The target is 4-oxalocrotonate tautomerase from Oscillospiraceae: MPFIDVKASCEITSEQELRLKEALGEAIARIPGKSESRLMLCFQDNMRMWYAGKDDGPTVMVHTAIYGTTTADAVEDFGQAAVGLMREVLGAKNVYLRMSQGTDWAF

The starting binder is a nanobody of 116 residues: EVQLVESGGGLVQAGGSLRLSCAASGSISDTLYAGWYRQAPGKQRVVVASIFGSGKTDYSNSVKGRFTISRDNAKNTVYLQMNSLKPEDTAVYYCWLLRYSGSSYWGQGTQVTVSS

Modelled complex:
């Protein structure tokens, strides 16, 4: 059960959102036991964001939560793909990705 | 490090066909997302066709049914078959590719001109 929460300082057009949705669905499968079939996505655009004291972006924060745990290699593989995706699809200059892992879920 | 080189553009009459090729200098088997974009004079670059790591494809409404994106991992090449071409398809066509590693690449572009 993965959840991906994308906050962007720039606009995300409908066309960009579709590309991100499809590519994130592909990328989440790099984490063993995860797939698009249980993936929840959230997109927030036009966010008021600052990085290094500047607001000149585009800036993107990606939080991925997964049920259970995974390997450091899987985190790196997914993170590189997702960060690259934000840079190329949204033109993001600043991108962070953080993954939280654990069983503290209700569903 | 991968370089992308587009070819197959040119001048064609309306109703004709062209096949664009995007040759990569290295392996494309670890591709998350690849696509063809186009930029008409005075307009923004827009996506035309996409192919994902799974082989799933997607097309803009303006080309759906006329264009087909494909790839050949053995030849490290992405293709765009363009049929039933219209003057409105006149643009510079760009190949783009994003690896699962997060590395991305653009080609230099190839001109397609469709005359009436």
């Amino acid at each position: 059960m993965p959840f991906i929460d994308v906050k962007a300082s720039c606009e995300i057009t409908s066309e960009q959102e579709l590309r991100l949705k499809e590519a994130l669905g592909e990328a989440i499968a790099r984490i063993p036991g995860k797939s698009e079939s249980r993936l929840m996505l959230c997109f927030q655009d036009n966010m008021r964001m600052w990085y290094a004291g500047k607001d000149d972006g585009p800036t993107v924060m990606v939080h991925t939560a997964i049920y259970g745990t995974t390997t450091a290699d899987a985190v790196e593989d997914f993170g590189q793909a997702a960060v690259g995706l934000m840079r190329e699809v949204l033109g993001a200059k600043n991108v962070y990705l953080r993954m939280s892992q654990g069983t503290d879920w209700a569903f | 490090e991968v370089q992308l080189v587009e070819s197959g553009g040119g001048l064609v009459q309306a109703g004709g066909s062209l096949r664009l090729s995007c040759a990569a200098s290295g392996s494309i088997s670890d591709t998350l997302y690849a696509g063809w974009y186009r930029q008409a004079p005075g307009k923004q670059r827009v996506v035309v066709a996409s192919i994902f790591g799974s082989g799933k494809t997607d097309y803009s409404n303006s080309v759906k049914g006329r264009f087909t994106i494909s790839r050949d991992n053995a030849k490290n090449t992405v293709y765009l078959q363009m049929n039933s071409l219209k003057p409105e398809d006149t643009a510079v066509y760009y190949c783009w590719l994003l690896r699962y590693s997060g590395s991305s690449y653009w080609g230099q572009g190839t001109q397609v001109t469709v005359s009436s």

The site is a helical surface of the target. One stretch, E15 to R30, mixes charged side chains with L18 and the small, nonpolar A23 and A27; another runs from D77 to E88. The binder initially meets the first mainly through its CDR1 and CDR2 loops, and the second through CDR3.

Numbering is sequential along each chain and follows no antibody scheme. All structures and effects on binding here are computed estimates, and none has been measured. Each design is built on and compared with the reference, the best design so far, beginning with the starting binder.

## Design 1

Do S54G, D58N and Y100S together damage the interface? Yes, binding likely suffers greatly. In the reference, binder S54 hydrogen-bonds to target E26, D58 grazes target L18, and Y100 rests against target R30 while forming a backbone hydrogen bond with target A81. The variant has no reliably predicted position on the target, and no single substitution can be blamed.

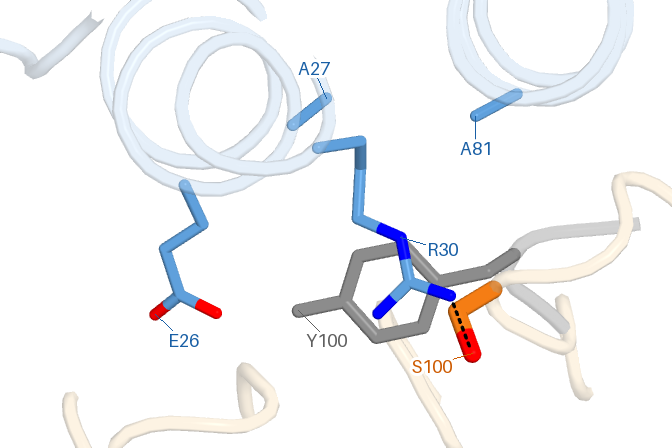
Y100S is shown with the old side chain in gray, the new one in orange, and target E26, A27, R30 and A81 in blue. These views use one predicted model apiece and draw its polar contacts as dashes; the text follows the consensus of the predictions, so the two can differ.

## Design 2

Does S54G alone weaken or strengthen binding? It is predicted to strengthen it. Glycine gives up a side-chain hydrogen bond from CDR2 to target E26 but keeps the backbone one. Binder Y100 now packs against and hydrogen-bonds to that glutamate, while F52 trades target E26 for R19, and framework Y37 and V47 lose contacts. Removing the serine may free E26 for a better partner. S54G is carried forward.

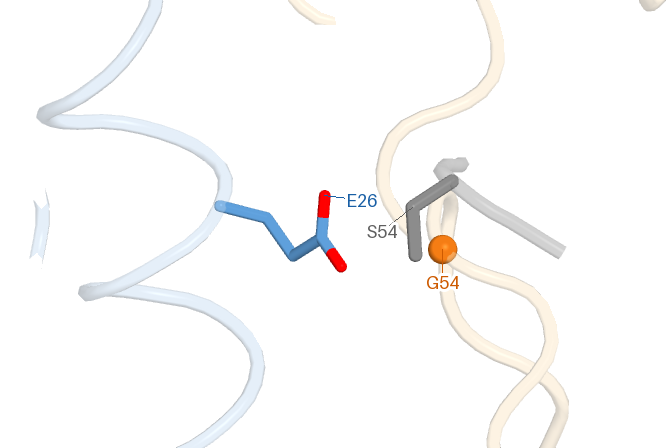
S54G is shown beside target E26.

## Design 3

True or false: a variant with L32F, G53Q and G102R would outperform the reference? False, it is expected to fall far short. Binder L32 lies over target A23, E26 and A27, while the two glycines skim the surface. All three replacements add bulk, so crowding is plausible, but there is no dependable model of the complex to confirm it.

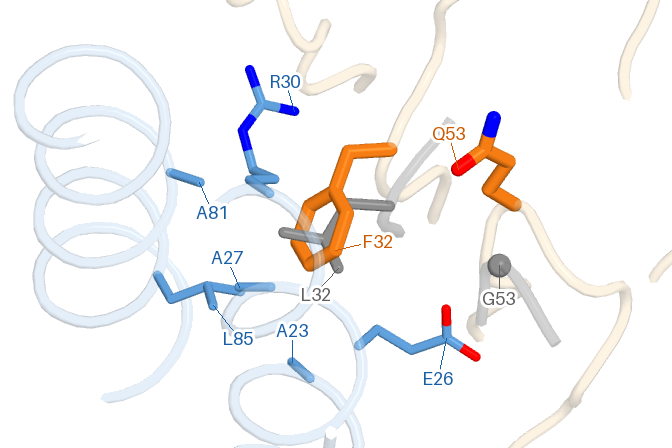
L32F and G53Q appear with target A23, E26, A27, R30, A81 and L85.

## Design 4

Put plainly, does K56Y help or harm binding? It harms predicted binding. Binder K56 forms a salt bridge with target E22, despite the nearby positive charge of target K21. Tyrosine keeps the packing but cannot pair charges. That loss seems to outweigh new links from binder G53 to target E26 and binder D58 to target R19.

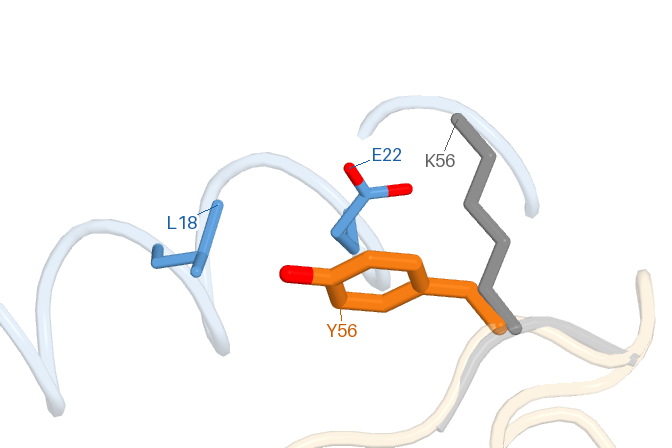
K56Y is shown with target L18 and E22.

## Design 5

Would L32V, G53Y and Y100W damage the interface? Yes, probably severely. Binder L32 and Y100 both cover target E26 and A27, with G53 at the edge of E26. Valine shortens the reach, tyrosine adds bulk, and tryptophan lacks the hydroxyl of Y100. Any of these could matter, as the variant cannot be placed with confidence.

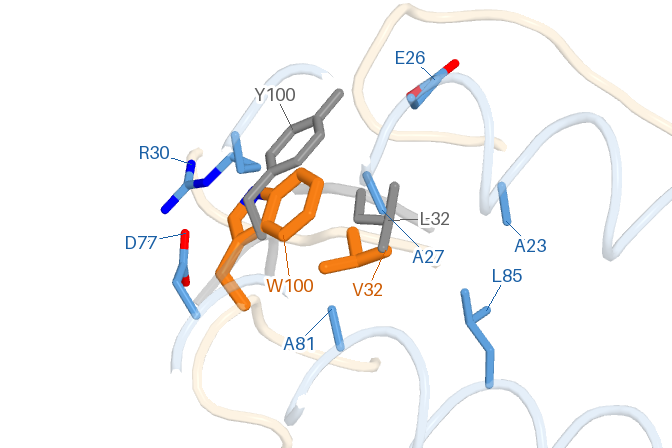
Y100W and L32V appear with target A23, E26, A27, R30, D77, A81 and L85.

## Design 6

Do F52Y and D58Q weaken or strengthen binding? They strengthen it, by prediction. The binder's ring at 52 stays on target E22 and A23 and exchanges R19 for E26. Position 58, which only brushed the helix, now packs against target L18. A longer, neutral side chain may suit this spot between acidic target E15 and E22, though neither substitution is tested alone. Both join S54G in the reference.

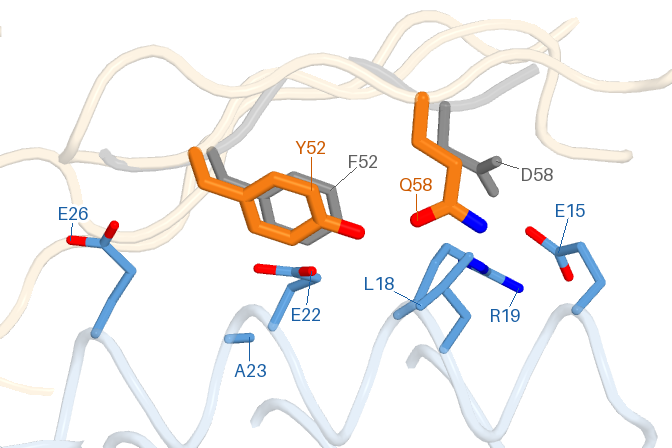
F52Y and D58Q are shown with target E15, L18, R19, E22, A23 and E26.

## Design 7

Is it true that D30R with G54Y would outperform the reference? No, the pair is predicted to do far worse. Binder D30 forms a salt bridge with target R30, so the substitution would set two positive charges face to face. Tyrosine adds a ring where the binder's backbone meets target E26. Repulsion is a reasonable suspect, but no trustworthy bound arrangement emerges.

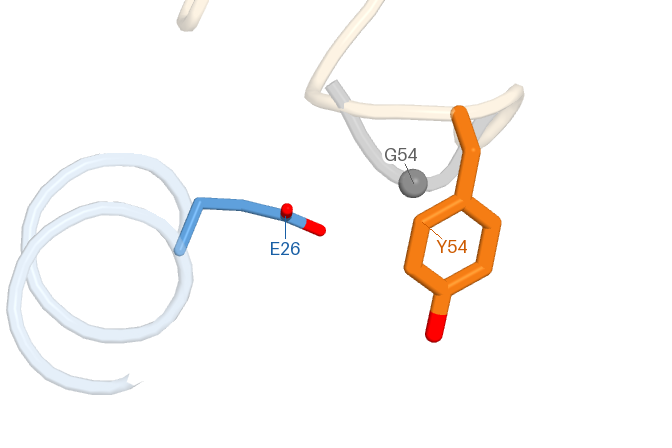
G54Y is laid onto the earlier design's pose beside target E26.

## Design 8

Do D30F, Y100R and G102P help or harm? They harm modelled binding greatly, leaving the binder's placement uncertain. Phenylalanine cannot keep the salt bridge to target R30, and arginine brings a like charge where binder Y100 packed against that residue. Proline restricts the backbone near target D77, Q80 and A81. Their effects cannot be separated.

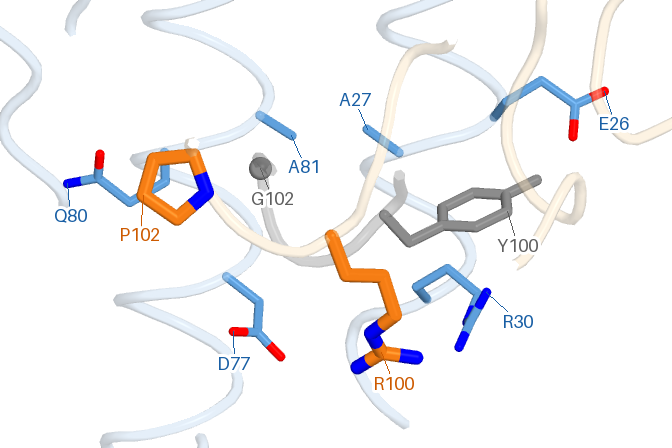
Y100R and G102P are laid onto the earlier design's pose with target E26, A27, R30, D77, Q80 and A81.

## Design 9

Can you tell whether S50G damages the interface? It likely does. Binder S50 lightly touches target R19, whereas glycine makes no lasting contact. Binder Q58 and N61 gain hydrogen bonds to target E15, but Y52 loses its packing on target E26. The serine may help position CDR2 despite its marginal contact.

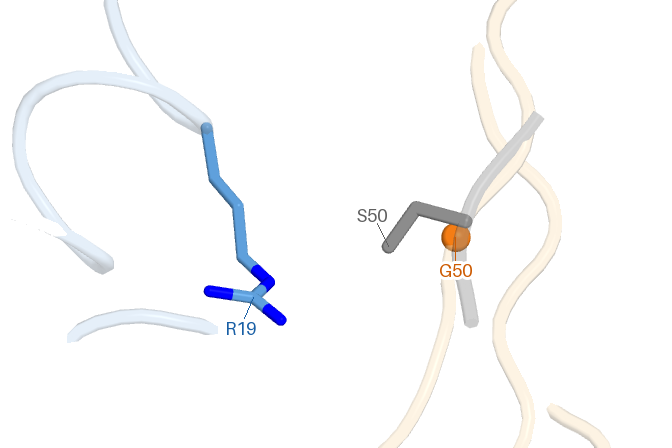
S50G is shown beside target R19.

## Design 10

Do S50Y, Y52F and G54Y weaken or strengthen binding? They weaken it sharply in the prediction. Binder Y50 now packs against target R19, Y54 adds packing to its backbone bond with target E26, and F52 keeps the same partners. Framework V47 loses target R19 and W106 loses target E88, although other contacts form. These exchanges do not readily explain so large a drop.

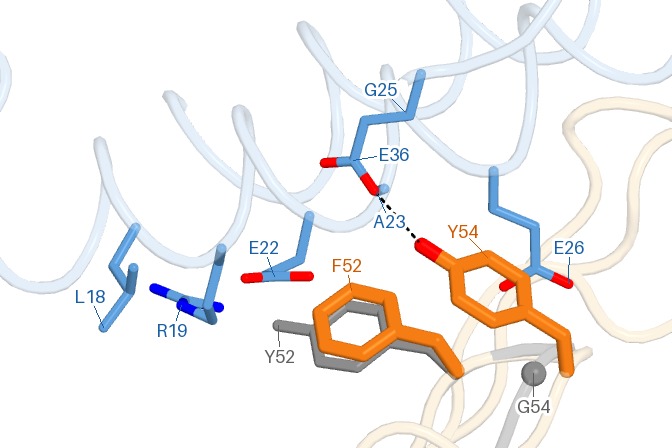
Y52F and G54Y appear with target L18, R19, E22, A23, G25, E26 and E36.

## Design 11

True or false: K56F with Y100R would beat the reference? False, it is expected to trail badly, and it has no convincing docked position. Phenylalanine removes the charge that paired with target E22, as tyrosine did earlier. Arginine replaces the ring lying across target E26, A27 and R30. Both losses may contribute.

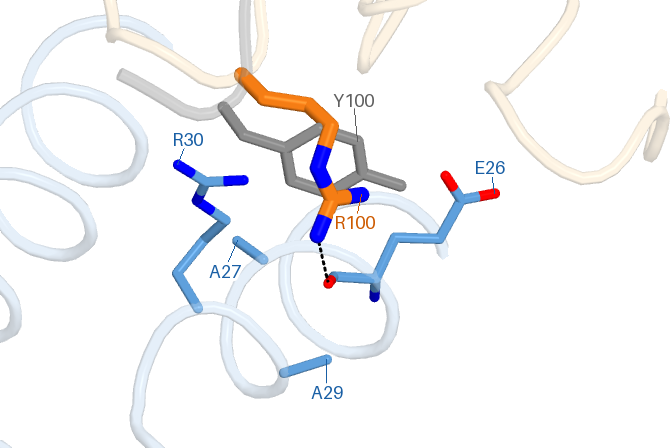
Y100R is shown with target E26, A27, A29 and R30.

## Design 12

Does Y100L alone help or harm? It harms predicted binding greatly. Binder Y100 hydrogen-bonds to target E26 and packs along E26, A27 and R30; with leucine, no reliable complex is found. Since this substitution stands alone, it suggests that hydrophobicity is not enough here, and that the flat ring, its hydroxyl or both are needed.

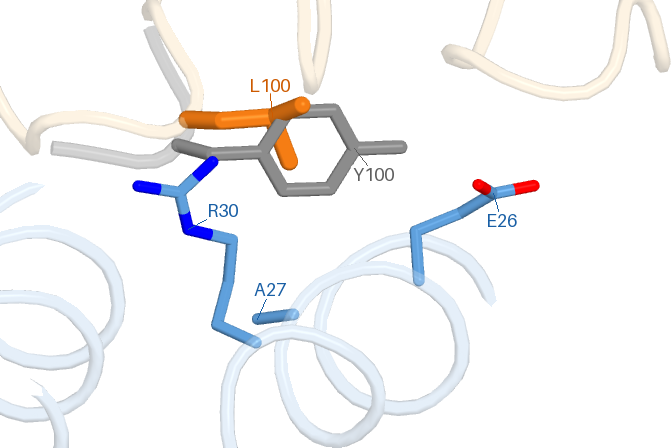
Y100L is shown with target E26, A27 and R30.

## Design 13

Would G102S damage the interface? Yes, binding likely suffers heavily. Binder G102 only skims target D77, Q80 and A81, yet serine leaves the bound arrangement unresolved. There may be no room for a side chain against this helix, or CDR3 may need a backbone shape that favors glycine.

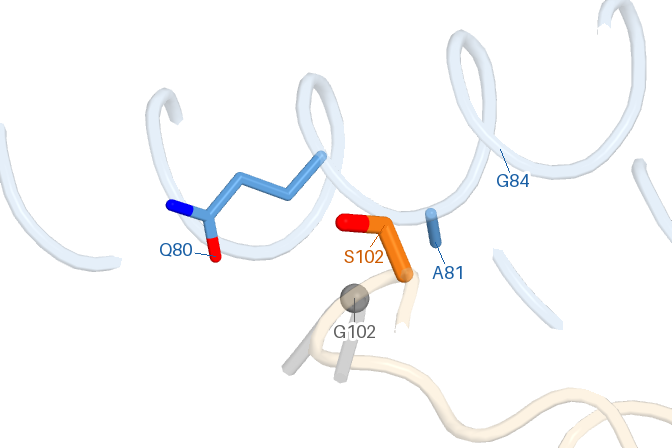
G102S is shown with target Q80, A81 and G84.

## Design 14

Do Y33E and Y52K weaken or strengthen binding? They are predicted to weaken it greatly. Binder Y33 leans on target R19, and Y52 covers target E22, A23 and E26. The new charges look complementary, but yield no credible pose. Flexible charged chains may be poor replacements for broad aromatic surfaces.

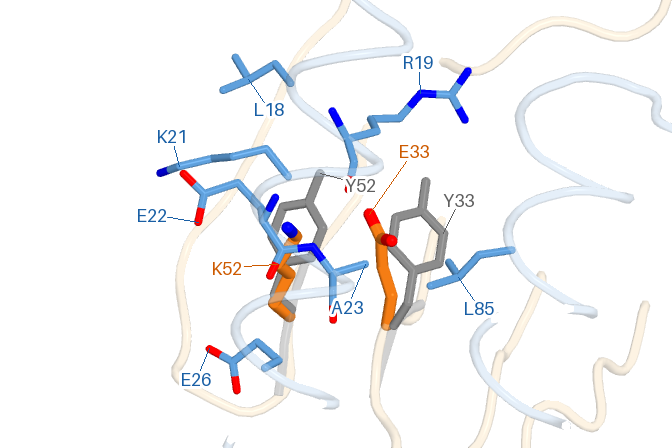
Y52K and Y33E are laid onto the earlier design's pose with target L18, R19, K21, E22, A23, E26 and L85.

## Design 15

Is it true that Y100V with S101G would outperform the reference? No, computed binding is far poorer. Valine still reaches target R30 but loses E26 and A27, while binder position 101 remains peripheral. Binder D30 also loses its salt bridge, and L32 its contact with target A23. Given the Y100L result, the missing tyrosine is the likelier cause.

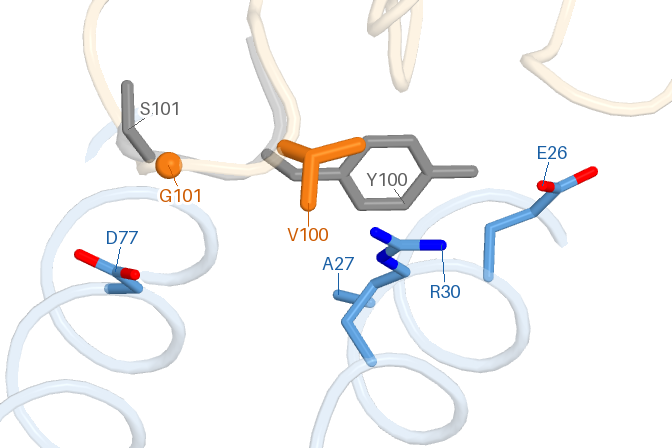
Y100V and S101G appear with target E26, A27, R30 and D77.

## Design 16

Simply put, do S50L and G102D help or harm? They are expected to do great harm. Leucine enlarges a small residue beside target R19, and aspartate brings bulk and negative charge near target D77. The new contacts cannot be modelled reliably, but G102S suggests that losing the glycine could be enough.

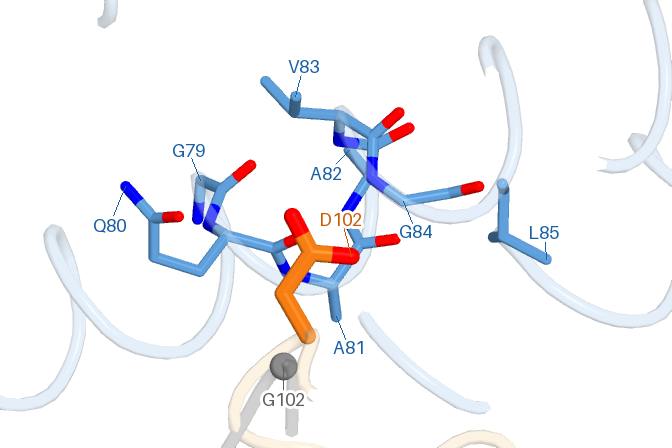
G102D is laid onto the earlier design's pose with target G79 through L85.

## Design 17

Do Q58I and S101H damage the interface? Yes, binding likely suffers. Isoleucine keeps target L18 and adds R19 and E22, while histidine turns a light touch on target D77 into packing. However, binder Y52 shifts from target E26 toward R19, and Y100 loses target A27. Disturbing these rings may cost more than the new contacts repay.

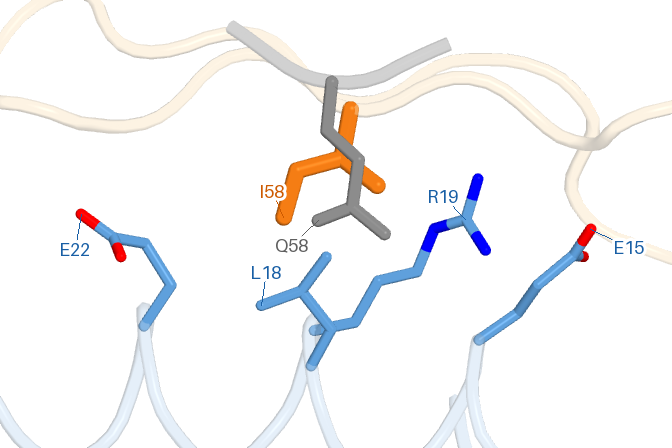
Q58I is shown with target E15, L18, R19 and E22.

## Design 18

Do D30Y, L32F and G53Y weaken or strengthen binding? They weaken modelled binding severely. Three rings replace the binder's acid facing target R30, its leucine over target A23 and A27, and its glycine near target E26. Lost charge pairing and crowding are both possible, but the predicted complex is too uncertain to tell.

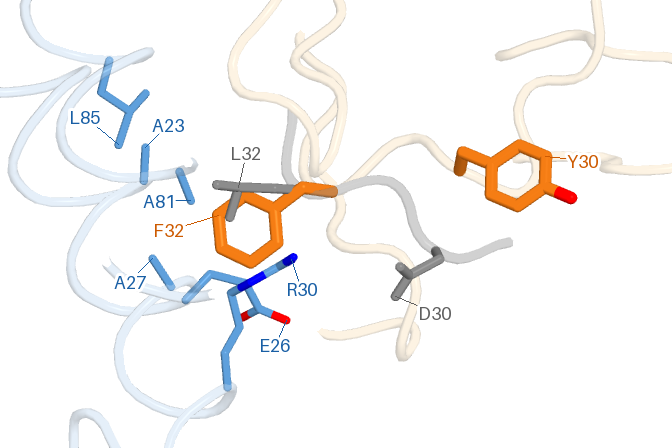
L32F and D30Y appear with target A23, E26, A27, R30, A81 and L85.

## Design 19

True or false: D30E, R99Y and S101T together would outperform the reference? True, they are predicted to. Binder E30 keeps the salt bridge to target R30, and T101 packs against target D77, which serine only grazed. Y99, like the arginine before it, hardly reaches target A81. Elsewhere, binder Y37 gains packing on target E88 and L32 loses target E26. Threonine's extra methyl group may improve the fit, but the credit belongs to the set, and all three are kept.

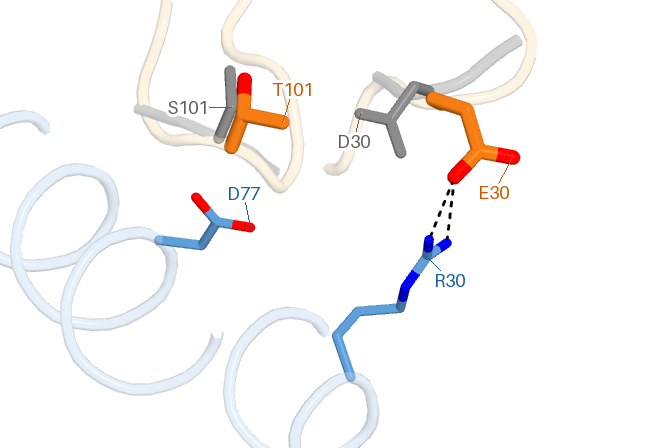
S101T and D30E are shown with target R30 and D77.

## The resulting binder

Design 19 is the best overall, with predicted binding far better than at the start and a confidently modelled interface. It carries D30E, F52Y, S54G, D58Q, R99Y and S101T: EVQLVESGGGLVQAGGSLRLSCAASGSISETLYAGWYRQAPGKQRVVVASIYGGGKTQYSNSVKGRFTISRDNAKNTVYLQMNSLKPEDTAVYYCWLLYYTGSSYWGQGTQVTVSS

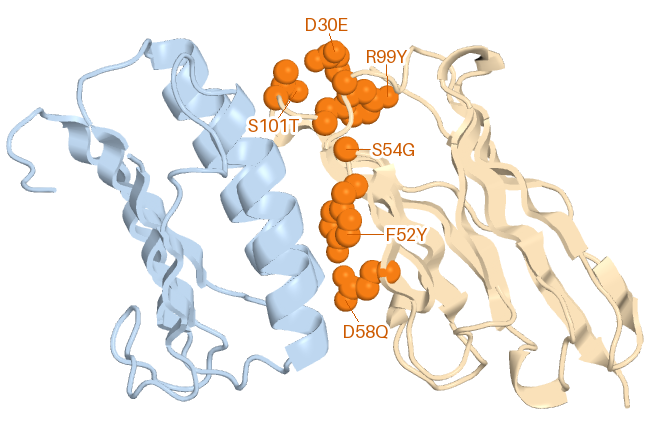
The whole final complex shows the target in pale blue, the binder in pale orange, and side chains that differ from the start as orange spheres.

## What this target wants

The predictions most clearly favor tyrosine at binder position 100, spanning target E26, A27 and R30, and glycine at 102. Single substitutions also support glycine at 54, whose backbone bonds to target E26, lysine at 56 opposite target E22, and serine at 50.

With less direct evidence, they favor an acid at binder position 30 facing target R30, leucine at 32 over the target's alanines, and aromatic rings at 33 and 52 along target R19 to A23. Glutamine at 58 suits target L18, and threonine at 101 suits target D77. Binder Y37, W96 and W106 meet target E88, V47 meets target R19, and L98 covers target L85, though none of these is varied.

The predictions discourage replacing binder Y100 or G102, or removing the charge at 56. Combinations that drop the acid at 30 or add bulk at 32, 50, 53 or 54 also fare poorly. Extra contacts alone are no assurance of better predicted binding, and a small residue that hardly touches this target can still be worth keeping.